# Editing a minibinder against a DUF4176 domain-containing protein

The target was a DUF4176 domain-containing protein from the Terrabacteria group.

Target sequence: MYKNLLPIGSVVLLKGGKQRVMITGRVLTRAGDPIVYDYAGCRFPQGIGADNTLFFNRDLVDRVFFLGLQDEEELAYEKYLAGIDHVEMKDGRLVPVMINK

Starting binder sequence: DERRRELAAAEGQFLQSSFRLLRSVVRRGLSFDEARERLAAIAEGHRELFAQSGFDEEFDALVRPVLPVYREVMERAQ

Backbone model:
Amino acid sequence: MYKNLLPIGSVVLLKGGKQRVMITGRVLTRAGDPIVYDYAGCRFPQGIGADNTLFFNRDLVDRVFFLGLQDEEELAYEKYLAGIDHVEMKDGRLVPVMINK
Amino acid sequence: DERRRELAAAEGQFLQSSFRLLRSVVRRGLSFDEARERLAAIAEGHRELFAQSGFDEEFDALVRPVLPVYREVMERAQ
């Protein structure tokens, strides 16, 4: 299992699936659904289209084909995401609650 | 064969990422400790890319010389 969040742009195969997925978002919800997912993705190589966004957690990742770009900005964002303890819904927005040091 | 191509692709991805990071840390004037932390972060993800196909030993051999190269390049840039 890939315990750390993968960078956006990573290409993976999900357990039980034959279609590769490119990760396009991390730590997010679906519209109208309070469940927080590790990832959103689109079909690879087709890309984003109407009603084809997939939401899944890291335990569903079966294989990684490509890791997305990890430049300085992405690495800083990974560090920020790693500091999130959980996410709460407040005033219609997702608000991260950080891990106390 | 396919196994050799898979290994070469994984090696290429890691080297490309580590060289890109090195250029960035030099350009931004980061300390060696800051560079080491960032290299460890990208190495962790790439380690899993190798491990999924049983290339753990190949990854260890590939990663080991990278940090010394970072130190040498960054010292010359100062």

All structures and binding effects described here were computed predictions, not measurements.

## Variant 1: A9D

The binder's Ala9, in helix 1, had no consistent contact with the target. Changing it to aspartate was predicted to be beneficial, and this variant became the incumbent, the design on which further edits were made. Asp9 only grazed the target's Phe65, so the contacts did not explain the gain.

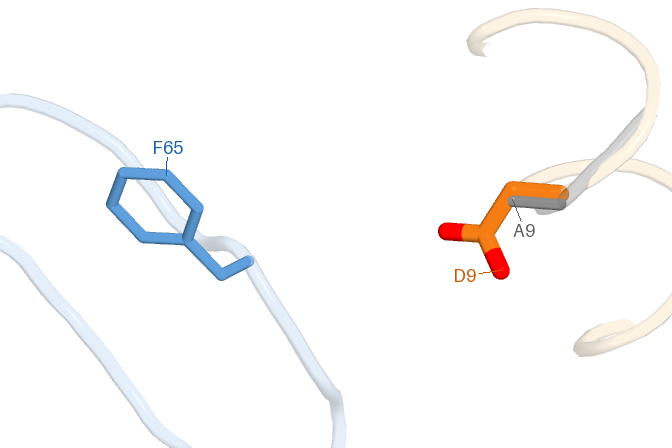
A9D near the target's Phe65, with the old side chain in gray, the new one in orange and target residues in blue. Each close-up shows one of several predicted models, with close polar atoms joined by dashes; the description keeps to bonds found in a majority of the models.

## Variant 2: E44S

Glu44, in binder helix 2, hydrogen-bonded to the target's Asn4. Serine here was predicted to be neutral and was not kept. Ser44 also bonded to Asn4, suggesting that this contact needed neither glutamate's length nor its charge.

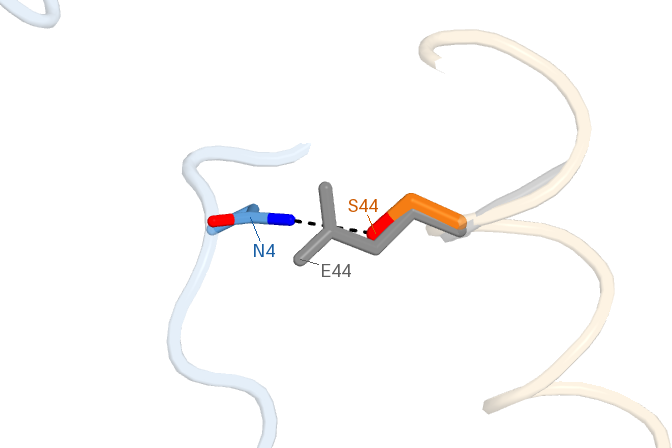
E44S beside the target's Asn4.

## Variant 3: L21I

Leu21, in binder helix 1, brushed the target's Glu72. With isoleucine, the design was about as likely to bind, by the model, and the incumbent stayed. Ile21 lightly touched the target's Gln70 and Leu75, apparently trading one marginal fit for another.

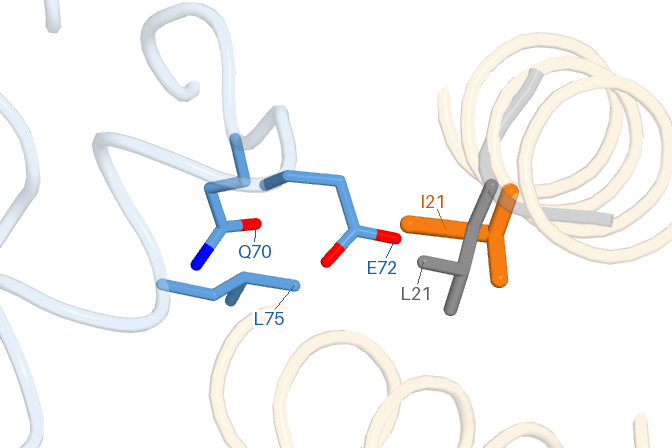
L21I with the target's Gln70, Glu72 and Leu75.

## Variant 4: R38F

Arg38, in binder helix 2, formed a salt bridge with the target's Glu72 and rested against its Leu75. The phenylalanine variant was superior by the score and became the incumbent.

Phe38 lay against both residues. Glu72 also gained packing from the binder's Leu21, a hydrogen bond from Ser24 and a salt bridge from Arg28, while the binder's Ile42 lost contact with the target's Gln70. The ring probably covered Leu75 and the nonpolar stem of Glu72 well, leaving the carboxylate available to other partners.

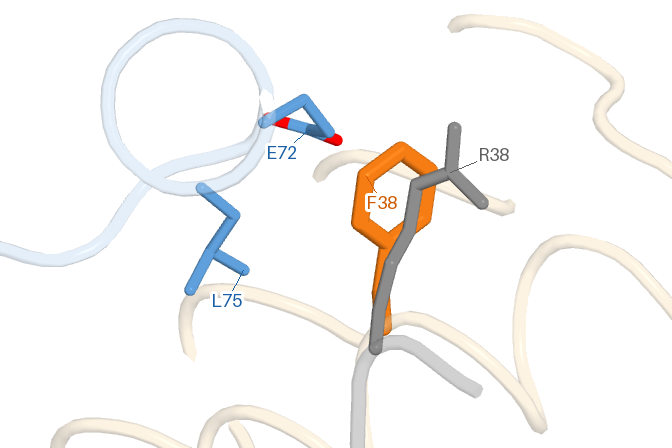
R38F with the target's Glu72 and Leu75.

## Variant 5: S17A

Ser17, in binder helix 1, had no regular partner on the target. Alanine was predicted to be neutral, so serine remained. Ala17 made no lasting contact either, and the hydroxyl seemed to matter little.

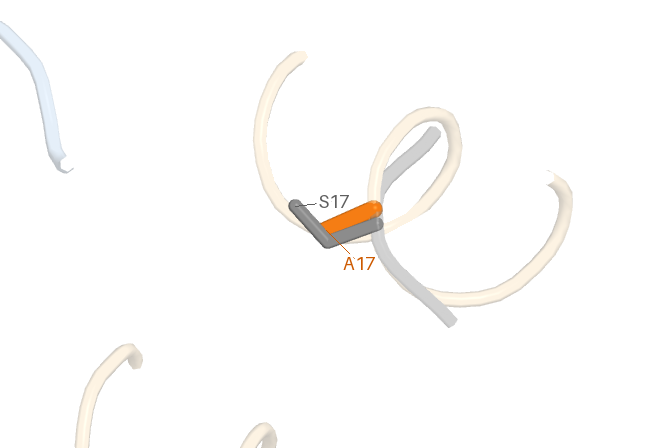
S17A, with no target residue close enough to be drawn.

## Variant 6: Q13Y/L30E/E48Q

Gln13, in binder helix 1, hydrogen-bonded to the backbone of the target's Phe65 and Leu67 and leaned on Phe66. The binder's loop residue Leu30 grazed the target's Glu72, and Glu48, in helix 2, lay against the target's Tyr2. Together, the edits were predicted to be strongly deleterious and were discarded.

The model could not place this binder reliably, so no new contacts could be read. Tyrosine may have broken the backbone bonds made by glutamine's amide, and Glu30 may have repelled Glu72, but neither effect was isolated.

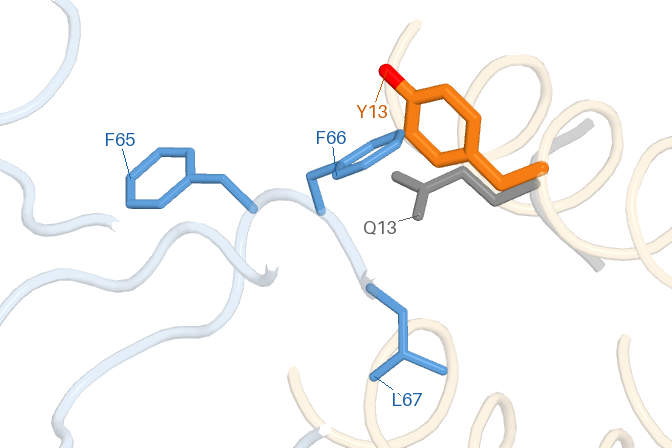
Q13Y with the target's Phe65, Phe66 and Leu67.

## Variant 7: S53D

Ser53, in binder helix 2, hydrogen-bonded to the target's Arg63. The aspartate variant was roughly level by the score and was not adopted. Asp53 formed a salt bridge with Arg63, but the bridge between the binder's Glu37 and the target's Lys79 disappeared, perhaps offsetting it.

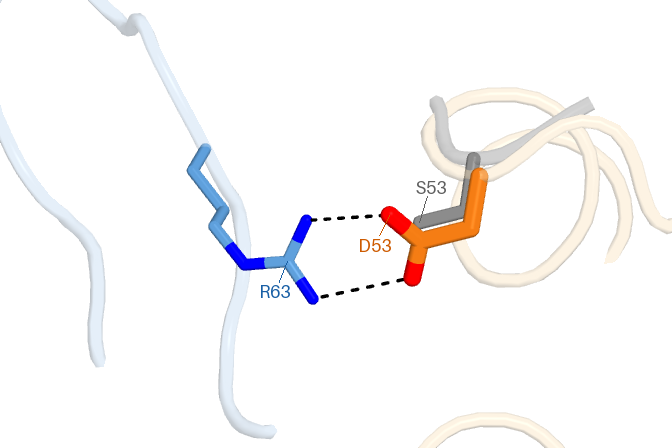
S53D beside the target's Arg63.

## Variant 8: L30R/E48Q/S53D

In the incumbent, the loop's Leu30 skimmed the target's Glu72, while Glu48 and Ser53 in helix 2 met the target's Tyr2 and Arg63, respectively. The combined edits made the design far more likely to bind, by the model, and all were carried forward.

Arg30 formed a salt bridge with Glu72, Asp53 formed one with Arg63, and Gln48 settled against the target's Val64. The binder's Leu21 lost its packing against Glu72. Better charge matching and the new Val64 contact may have acted together. S53D alone had been neutral, so the gain apparently required at least one of the other edits.

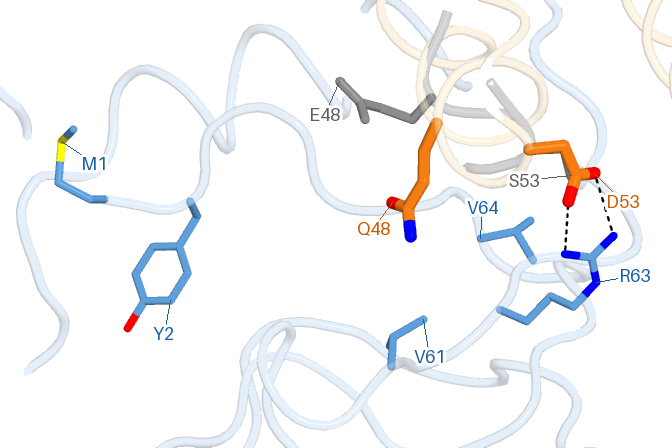
E48Q/S53D with the target's Met1, Tyr2, Val61, Arg63 and Val64.

## Variant 9: E6R

Glu6, in binder helix 1, formed a salt bridge with the target's Arg63. Reversing its charge was predicted to be neutral, and the incumbent stood. Arg6 placed a positive charge near Arg63 at no evident cost. Perhaps solvent screened the pair, or the binder's Asp53 was already a sufficient partner for Arg63.

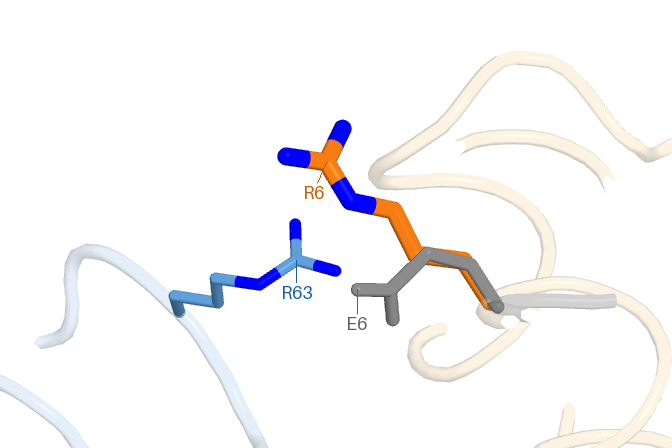
E6R near the target's Arg63.

## Variant 10: H46E

His46, in binder helix 2, rested against the target's Leu67. The glutamate variant was far inferior by the score and was dropped.

Glu46 still reached Leu67, but the binder lost Glu37's salt bridge to the target's Lys79 and Gln48's packing against the target's Val64. Pressing a carboxylate onto a hydrophobic side chain likely cost it favorable contact with water and may have shifted the helix.

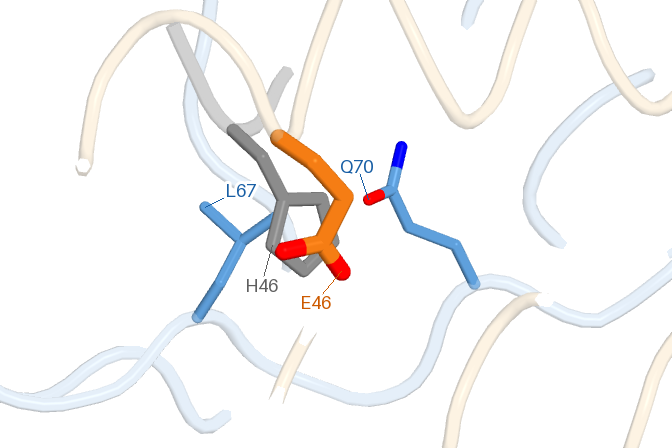
H46E with the target's Leu67 and Gln70.

## Variant 11: R4E/E6R/L21M

These edits all lay in binder helix 1. Arg4 had no persistent target contact, Glu6 paired with the target's Arg63, and Leu21 just reached the target's Glu72 and Leu75. The combination was predicted to be beneficial and became the incumbent.

Met21 nestled against the target's Asp71 and Glu72, Arg6 lay against Arg63 despite their like charges, and Glu4 found no regular partner. The binder's Ala41 gained contact with Leu75, while its Ser24 lost the hydrogen bond to Glu72. Methionine's flexible reach was a plausible contributor, given that E6R alone had been neutral, but L21M was not tested separately.

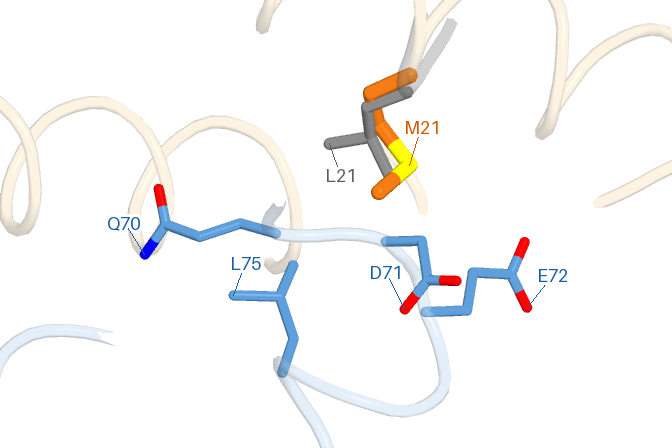
L21M with the target's Gln70, Asp71, Glu72 and Leu75.

## Variant 12: V25A/R30Y/F38R

The edited binder residues surrounded the target's Glu72. Val25 in helix 1 grazed it, Arg30 in the loop formed a salt bridge with it, and Phe38 in helix 2 covered both it and the target's Leu75. By the model, this variant was less likely to bind, and it was set aside.

Ala25 lost touch with the target, Tyr30 hydrogen-bonded to Glu72, and Arg38 bridged to Glu72 while resting on Leu75. Losing the phenylalanine ring was a likely cause, since that reversed the edit in variant 4, although the other edits could have contributed.

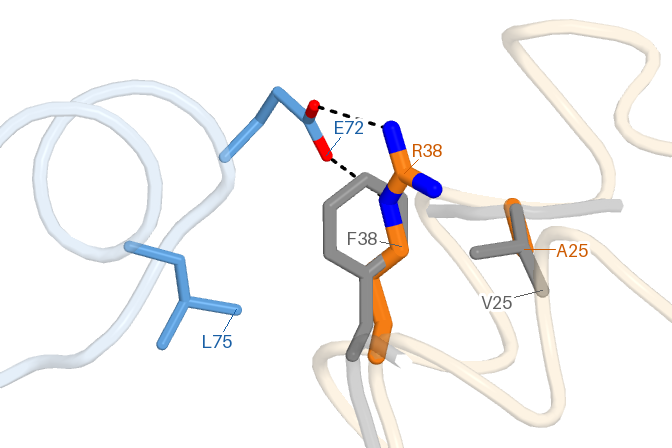
V25A/F38R with the target's Glu72 and Leu75.

## Variant 13: S24D

Ser24, in binder helix 1, now made only glancing contact with the target's Glu72. Aspartate was predicted to be neutral and was not retained. Asp24 had no consistent target contact, which probably kept its charge from mattering.

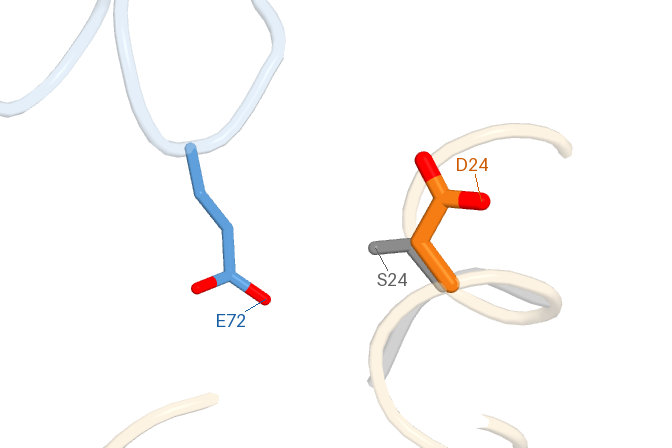
S24D near the target's Glu72.

## Variant 14: M21K/R28H/L49H

In binder helix 1, Met21 lay against the target's Asp71 and Glu72, and Arg28 against Glu72. Leu49, in helix 2, covered the target's Val64. By the score, the variant was far inferior, leaving the incumbent in place.

Lys21 only skimmed the target's Gln70, Asp71, Glu72 and Leu75, and His28 scarcely reached Glu72. His49 met the target's Leu67 instead of Val64, and the binder's Ala41 lost its contact with Leu75. Looser packing along both helices probably explained the drop, though no single edit could be blamed.

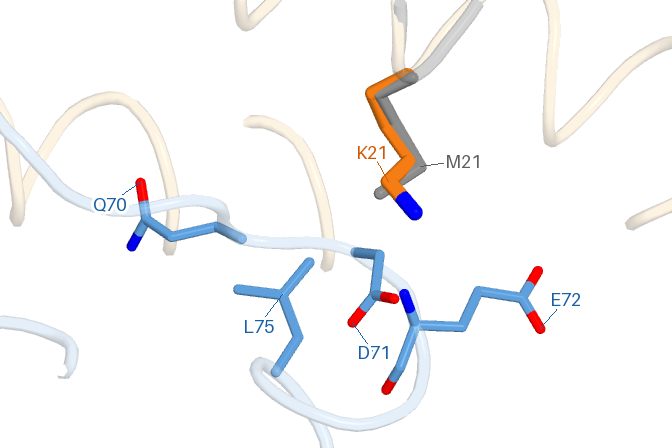
M21K with the target's Gln70, Asp71, Glu72 and Leu75.

## Variant 15: R30Y

Arg30, in the binder's loop, formed a salt bridge with the target's Glu72. Tyrosine left the design about as likely to bind, by the model, so arginine stayed. Tyr30 leaned on Glu72, and the binder's Ser24 regained its hydrogen bond to that residue, possibly compensating for the lost bridge. This pointed toward F38R, perhaps with V25A, as the liability in variant 12.

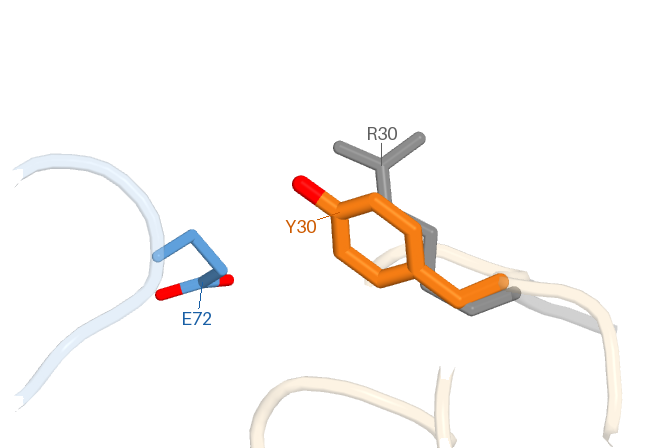
R30Y beside the target's Glu72.

## Variant 16: R28K/F38L/A41F

Arg28, in binder helix 1, rested on the target's Glu72. In helix 2, Phe38 covered the target's Glu72 and Leu75, and Ala41 also met Leu75. These edits were predicted to be deleterious and were not kept.

Lys28 formed a salt bridge with Glu72, Leu38 kept phenylalanine's partners, and Phe41 reached both Leu75 and the target's Lys79. These contacts did not explain the loss. Leucine may have covered the patch less fully, or Phe41 may have crowded it.

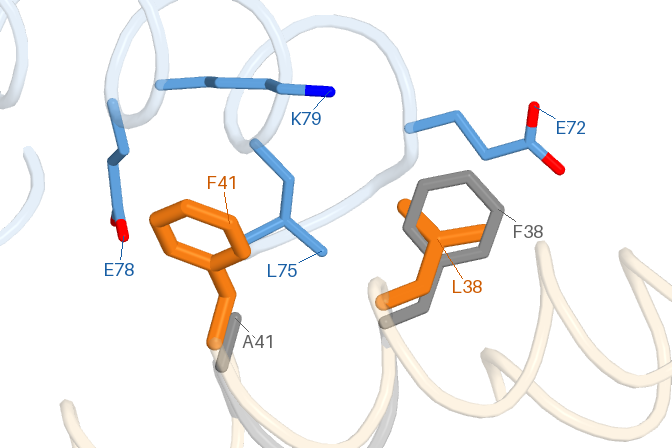
F38L/A41F with the target's Glu72, Leu75, Glu78 and Lys79.

## The final design

Variant 11 was the best design overall. It carried R4E/E6R/A9D/L21M/L30R/R38F/E48Q/S53D, was far superior to the start by the score, and had a confidently predicted interface.

Final binder sequence: DERERRLADAEGQFLQSSFRMLRSVVRRGRSFDEAREFLAAIAEGHRQLFAQDGFDEEFDALVRPVLPVYREVMERAQ

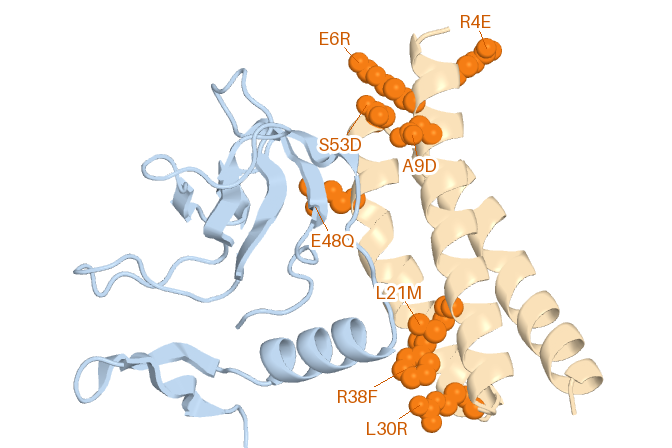
The whole final complex, with the target in pale blue, the binder in pale orange and side chains that differ from the start as orange spheres.

## What the predictions favored

At the target's Asp71, Glu72 and Leu75, the predictions favored close packing. The clearest case was phenylalanine over arginine at binder position 38, with the binder's Met21, Arg28, Ala41 and Ile42 completing the patch.

Along the target's Val64 to Leu67, the favored binder offered amides and uncharged packing surfaces. Its Gln13 and Gln52 hydrogen-bonded to the target backbone, Gln48 and Leu49 covered Val64, and His46 covered Leu67. Gln52 was never edited, so its role rested on the modelled structure alone.

The binder's Arg30, Glu37 and Asp53 paired with the target's Glu72, Lys79 and Arg63, respectively. Yet single edits that made or removed a salt bridge at binder positions 6, 30 and 53 were predicted to be neutral, so a charge pair alone was a poor guide.

The predictions argued most directly against glutamate at binder position 46 and arginine at 38. With less certainty, because the edits came in groups, they also discouraged replacing Gln13 with a bulky ring, putting polar or charged side chains at 21 and 49, and shrinking residue 38 while enlarging 41.